Researcher: The target is an Ltp family lipoprotein from Nocardioides, possibly a single domain of it: MTASQENAIKSAESYLDMSGFSRQGLIDQLSSQYGDDYPRADAIFAVNHLDVDWNAEAVESAESYLDMSGFSRQGLIDQLSSQYGDQYTVAQATYAANKVGL

The starting design is a 93-residue minibinder: SDEEAEKAFVFLEKMAVTALINVEEGIIDAEGFRKFAEMISDWALKLSPELSDEFIEKVLSYVNLVPDEEIKKIAEEVVEEFKKKLEEKRAKQ

Predicted structure:
């Protein structure tokens, strides 16, 4: 592994420890100039390396949203799976809505 | 607790980064960006005073990178309104 790949893994671990992220959302956070500005290939490598449970991340994100605001079941699913939101798959967002009791 | 406060900060930072990426990519327009930014700002009022100062600093560092002057102006307006609300909140302490 390169130093950039190793550092991207450490950054991804830190993000996942502190907040729920979808796969695409975490890649975006790591590779955007508004985030860590890693080369996108290194962000993808890091996320693939960690073998993340994306259903569990979706549940964590759902919990965060419900701590901030009320949501209908469909409203929460839309927020979790939207391109302008968390970018989970619809299946992952649905799983999370079920787990948080909506 | 400090861990819960840090989780809220990271969650809000994630939302702010997402808003900037989406408007830059054309997924949302300027009006959509303003609505999303205002929502994040309202949620950020729940942060502790120390974390609110750090959040403003972080967001302004992102705003400085924004090439679109309309989007930059919107972001600056939302940050300024947030600062006003924080000052009012602190004056009651």
């Amino acid at each position: 592994m390169t130093a950039s790949q190793e550092n991207a893994i450490k950054s991804a671990e830190s993000y996942l420890d502190m907040s729920g992220f979808s796969r695409q959302g975490l890649i975006d956070q790591l590779s955007s100039q508004y985030g860590d500005d890693y080369p996108r290939a290194d962000a993808i490598f890091a996320v693939n390396h960690l073998d993340v449970d994306w259903n569990a991340e979706a549940v964590e994100s759902a919990e965060s949203y419900l701590d901030m605001s009320g949501f209908s079941r469909q409203g929460l699913i839309d927020q979790l799976s939207s391109q302008y939101g968390d970018q989970y798959t619809v299946a992952q967002a649905t799983y999370a809505a079920n787990k948080v009791g909506l | 607790s400090d861990e819960e406060a840090e989780k809220a900060f990271v969650f809000l930072e994630k939302m702010a980064v997402t808003a900037l990426i989406n408007v830059e990519e054309g997924i949302i327009d300027a009006e959509g960006f303003r609505k999303f930014a205002e929502m994040i700002s309202d949620w950020a009022l729940k942060l502790s005073p120390e974390l609110s100062d750090e959040f403003i600093e972080k967001v302004l560092s992102y705003v400085n990178l924004v090439p679109d002057e309309e989007i930059k102006k919107i972001a600056e307006e939302v940050v300024e309104e947030f600062k006003k609300k924080l000052e009012e909140k602190r004056a009651k302490q």

Where do they meet?

Modeller: Binder helix 1 lies across target M18 to F21, Y34, Y65, Y84 and D86. Helix 2 reaches target Y65 and M68, and helix 3 meets target Y34. All structures and binding effects here are computed predictions, not experimental findings.

Researcher: Binder L20, in helix 1, rests against target Y34. How does L20→Q alter recognition of the target?

Modeller: Predicted recognition worsens, so the start remains the working design. Glutamine still touches Y34, and binder E24 now packs there too, but a polar amide probably suits the ring less than leucine does.

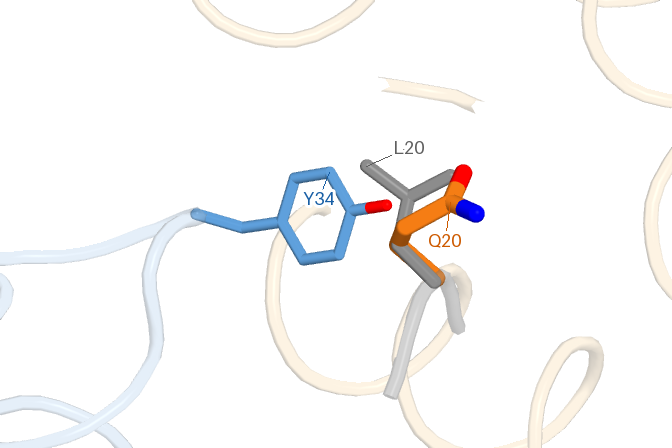
L20→Q beside target Y34, with the old side chain gray, the new one orange and target residues blue. Here and below, any dashes link polar atoms that lie close in one sampled model; only those that persist from model to model count as bonds in the text.

Researcher: Binder W43, in helix 2, lies against target Y65 and M68. How would you characterise the impact of W43→F on the bound state?

Modeller: The modelled bound state is essentially unaltered, and W43 stays. Phenylalanine keeps both contacts and adds target S69, so a smaller ring seems sufficient.

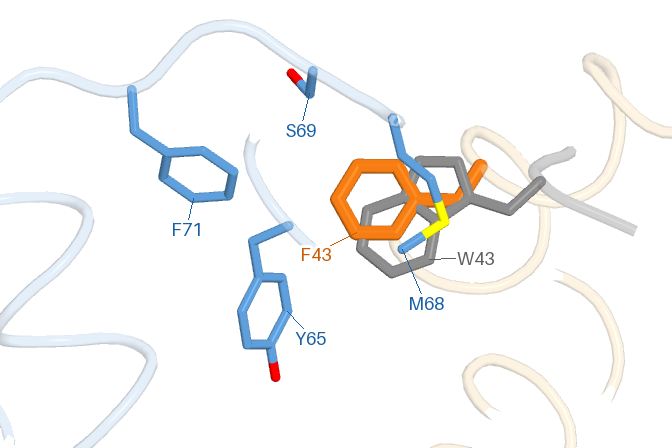
W43→F with target Y65, M68, S69 and F71.

Researcher: Consider V66→I, at a binder loop position touching target Y34. Does it raise, lower or preserve binding?

Modeller: It preserves predicted binding and is not adopted. Isoleucine meets the same tyrosine, apparently gaining nothing from its extra carbon.

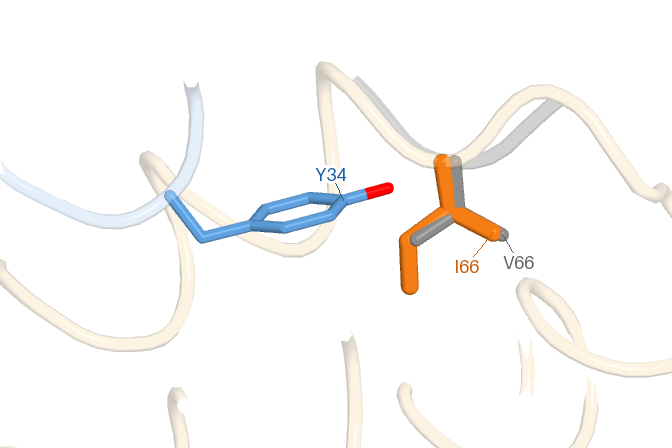
V66→I beside target Y34.

Researcher: Binder N22, in helix 1, touches target Y84 and hydrogen-bonds to its backbone. Does N22→P improve or worsen binding?

Modeller: It is predicted to worsen it. Proline touches Y84 without the bond, while binder E24 and V66 lose their links to target Y34. Proline lacks a backbone NH and may distort the helix.

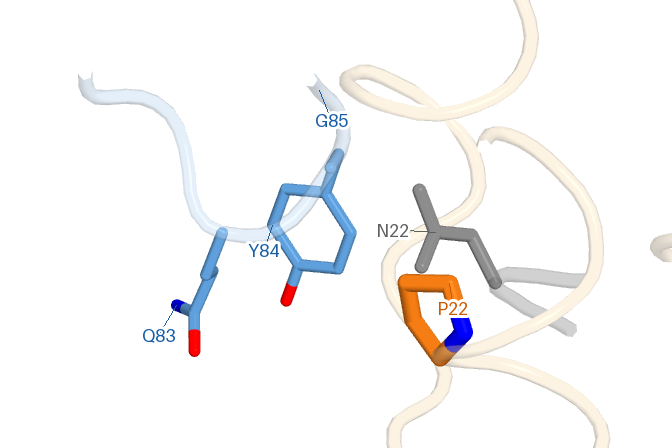
N22→P with target Q83, Y84 and G85.

Researcher: Back at binder V66, against target Y34, how does V66→T alter recognition?

Modeller: Computed recognition is about the same, so valine stays. Threonine keeps the contact and adds a hydrogen bond to Y34, which may only repay the cost of taking its hydroxyl out of water.

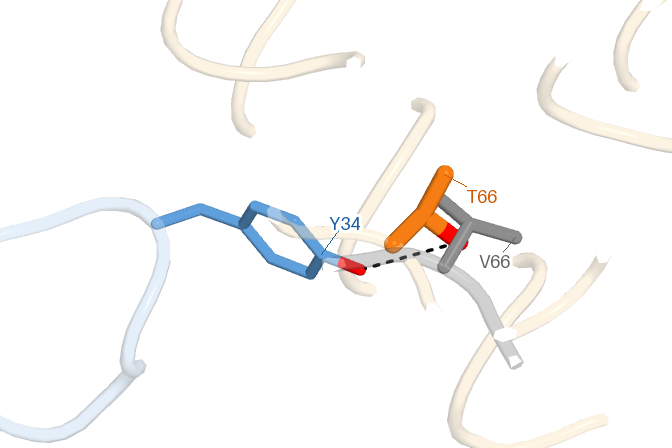
V66→T beside target Y34.

Researcher: Binder F36, in helix 2, only grazes target Q79 and Y84. What does F36→R do to the bound state?

Modeller: It is predicted to be greatly stabilised, and this candidate becomes the working design. Arginine lies against Y84 and hydrogen-bonds to its backbone. Its reach and donor groups probably turn a marginal contact into an anchor.

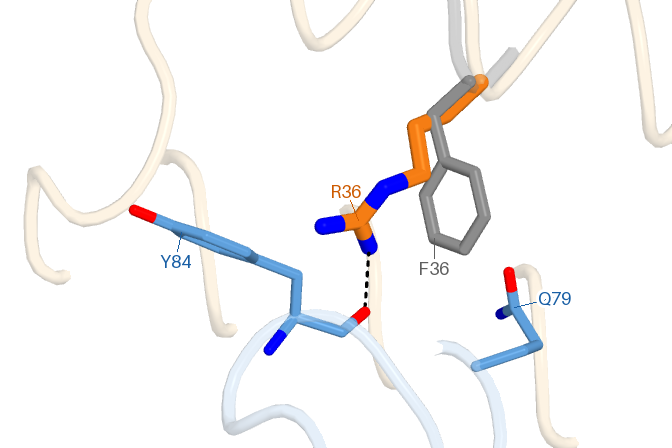
F36→R with target Q79 and Y84.

Researcher: Binder K14, in helix 1, hydrogen-bonds to the target's G20 backbone, touches its F21 and forms a salt bridge with its D86. Does K14→R raise, lower or preserve binding?

Modeller: It sharply lowers predicted binding. Arginine retains F21 and the salt bridge but loses the G20 bond, and binder R36 stops packing against target Y84. The site probably fits lysine's compact tip better than a broad guanidinium.

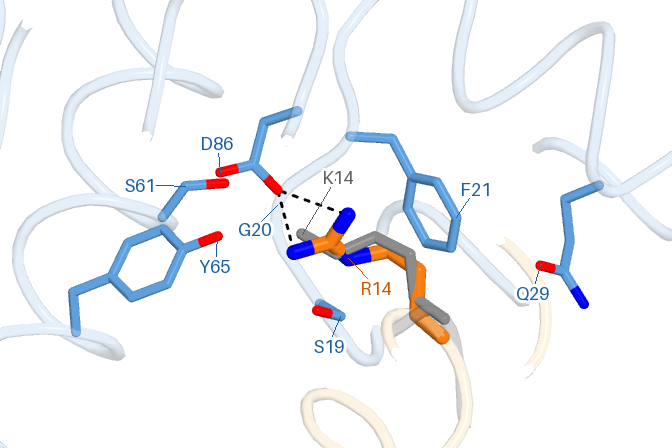
K14→R with target residues including G20, F21 and D86.

Researcher: Binder V17, in helix 1, sits against target Q29 and Y34. Can you tell me whether V17→F improves or worsens binding?

Modeller: Expected binding is far worse. The candidate cannot be placed reliably on the target, so its contacts are unknown. The ring may simply be too large for the space.

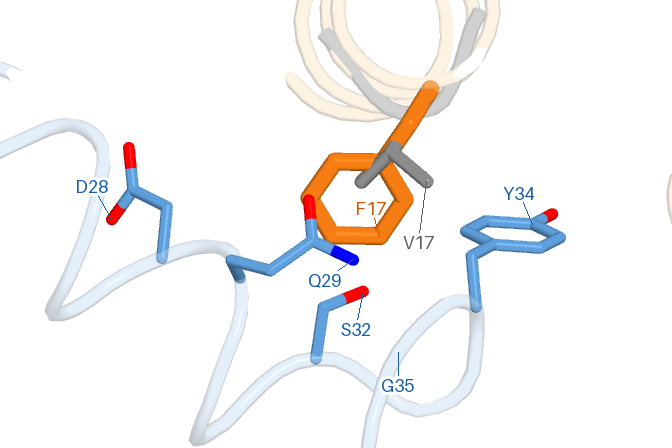
V17→F with target D28, Q29, S32, Y34 and G35.

Researcher: Returning to binder K14 and its links to target G20, F21 and D86, how does K14→S alter recognition?

Modeller: Modelled recognition worsens greatly. Serine still touches F21 but loses both the backbone bond and the salt bridge. Together with the arginine result, this suggests that charge, reach and tip shape all matter.

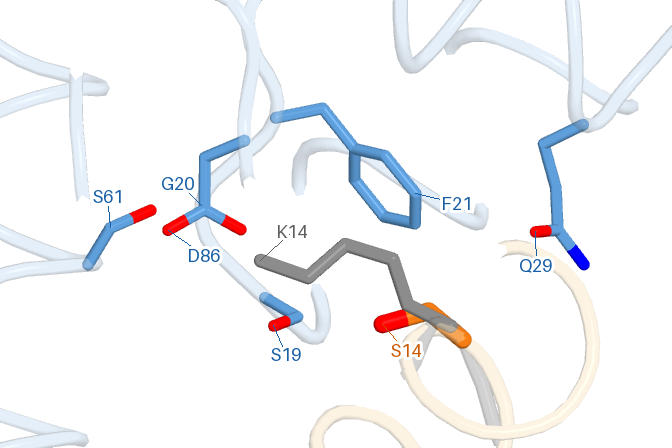
K14→S with target residues including G20, F21 and D86.

Researcher: Binder E13, in helix 1, just brushes target Q29. What is the impact of E13→A on the bound state?

Modeller: It is destabilised in the prediction. Alanine brushes Q29 too, so the local contacts do not explain this. Binder L12, W43 and Y62 lose contacts while L47 gains contact with target M68, perhaps reflecting a shift in seating.

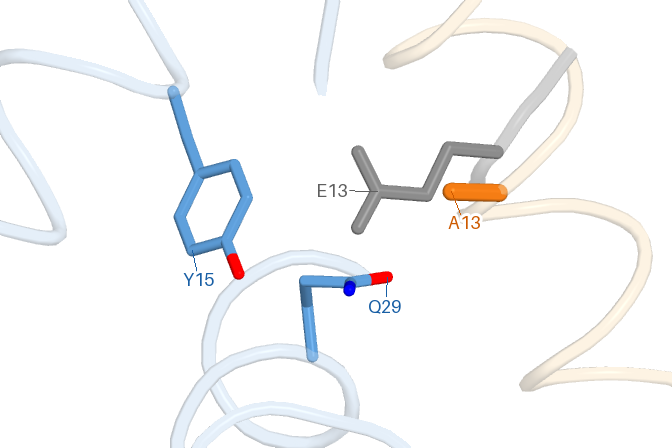
E13→A with target Y15 and Q29.

Researcher: Consider V17→M, replacing the binder valine against target Q29 and Y34. Is binding raised, lowered or preserved?

Modeller: Predicted binding falls steeply. Methionine touches target Y34 and G35 but leaves Q29, and binder E25 ends up near the like-charged target D28. As with phenylalanine, extra bulk probably displaces the helix.

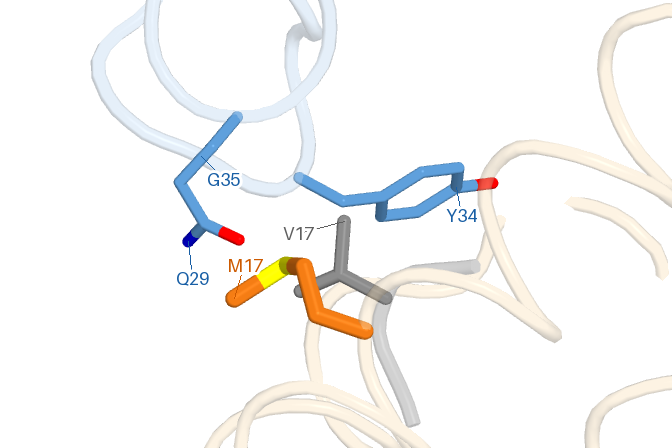
V17→M with target Q29, Y34 and G35.

Researcher: In the working design, binder N22 only skims target Q83 and Y84. Does N22→A improve or worsen binding?

Modeller: Neither; the prediction looks neutral, and N22 stays. Alanine rests on Y84, as does binder T18. The amide seems dispensable here, suggesting that proline's earlier cost came from the backbone, although that candidate lacked R36.

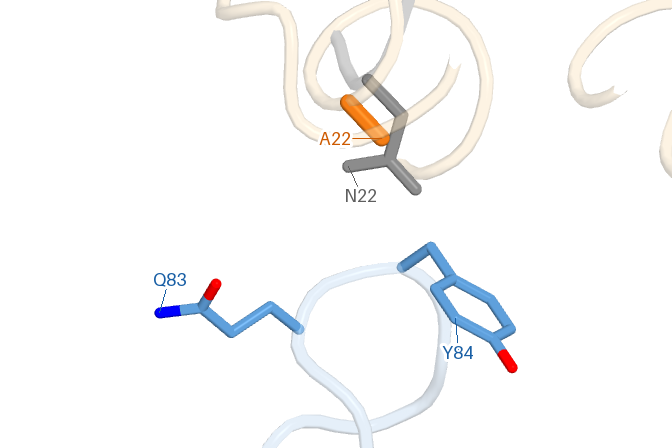
N22→A with target Q83 and Y84.

Researcher: Binder I21, in helix 1, contacts target D28 and S32. How does I21→E alter recognition?

Modeller: Computed recognition is much worse. Glutamate touches S32 and hydrogen-bonds to it, but loses D28. Repulsion from that aspartate, along with lost nonpolar packing, probably outweighs the new bond.

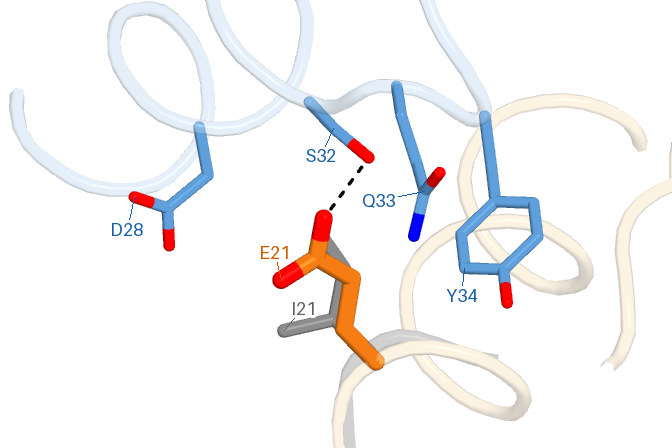
I21→E with target D28, S32, Q33 and Y34.

Researcher: Binder I27, in a loop, lies against target Q83 and Y84. How would you characterise the bound state after I27→F?

Modeller: Its predicted stability is about the same, so I27 stays. Phenylalanine keeps only Y84, and binder I28 and R36 stop packing there. New hydrogen bonds from binder N22 and E24 may compensate.

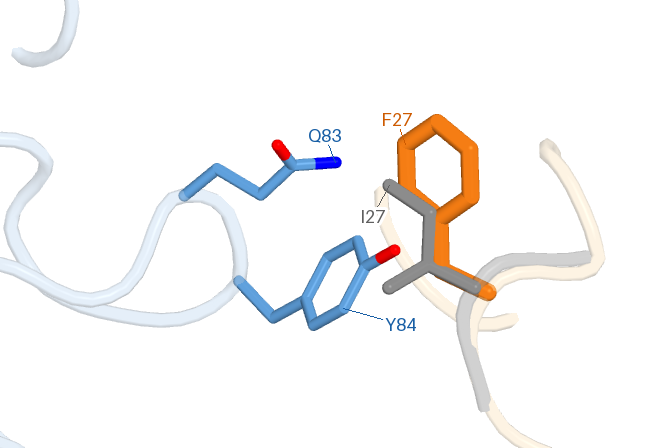
I27→F with target Q83 and Y84.

Researcher: Binder Y62, in helix 3, leans on target Y34. Does Y62→L raise, lower or preserve binding?

Modeller: It raises predicted binding, and the mutation joins R36 in the working design. Leucine still meets Y34, while binder N22 gains a hydrogen bond to the target's Y84 backbone and binder E24 to target Q33. The smaller side chain may let helix 1 settle better.

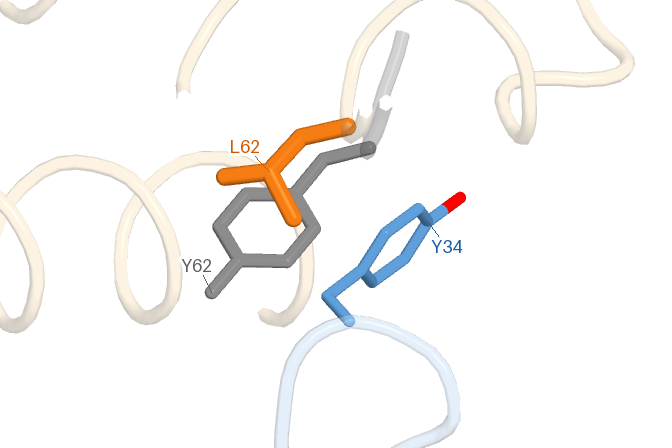
Y62→L beside target Y34.

Researcher: Binder G32, in helix 2, has no consistent contact with the target. Does G32→L improve or worsen binding?

Modeller: Neither, by the prediction, so glycine stays. Leucine makes no lasting contact either, which probably explains the result. Binder K46 gains a hydrogen bond to the target's M68 backbone without evident benefit.

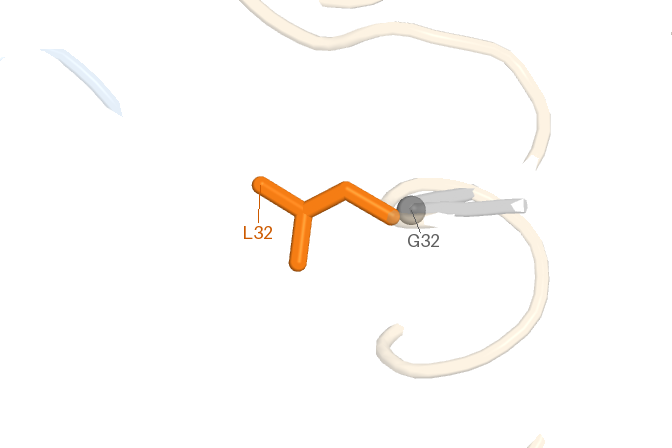
G32→L, with no target residue close enough to draw.

Researcher: Which design comes out best overall?

Modeller: The one carrying F36→R and Y62→L, with a confidently modelled interface and far better predicted binding than the start: SDEEAEKAFVFLEKMAVTALINVEEGIIDAEGFRKRAEMISDWALKLSPELSDEFIEKVLSLVNLVPDEEIKKIAEEVVEEFKKKLEEKRAKQ

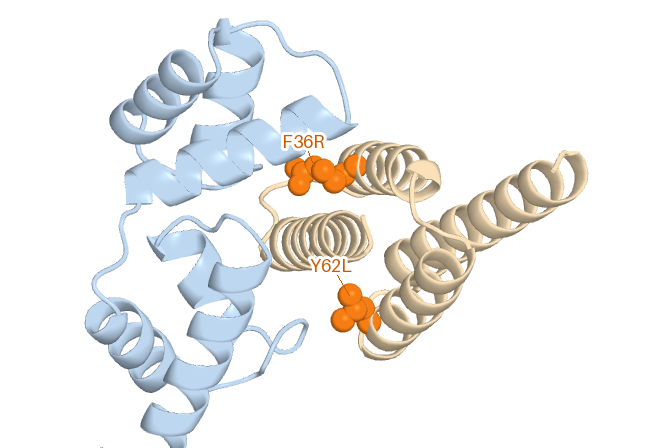
The final complex, with the target pale blue, the binder pale orange and the side chains changed from the start as orange spheres.

Researcher: What does this target want from a binder?

Modeller: The predictions favour lysine at binder position 14, reaching the target's G20 backbone and D86, and arginine at 36, bonding to the target's Y84 backbone. They favour compact valine at 17, nonpolar isoleucine at 21, and leucines at 20 and 62 against target Y34. Binder F11, M15 and W43 cover the target's Y65 and M68 patch; only 43 is varied, and phenylalanine serves about equally there. Positions 27, 32 and 66 tolerate the substitutions tried, as 22 does alanine.

The predictions argue against bulk at 17, arginine or serine at 14, glutamine at 20, an acid at 21 near target D28, proline at 22 and alanine at 13. An added hydrogen bond does not by itself promise better predicted binding: the side chain's size and charge must also suit the site.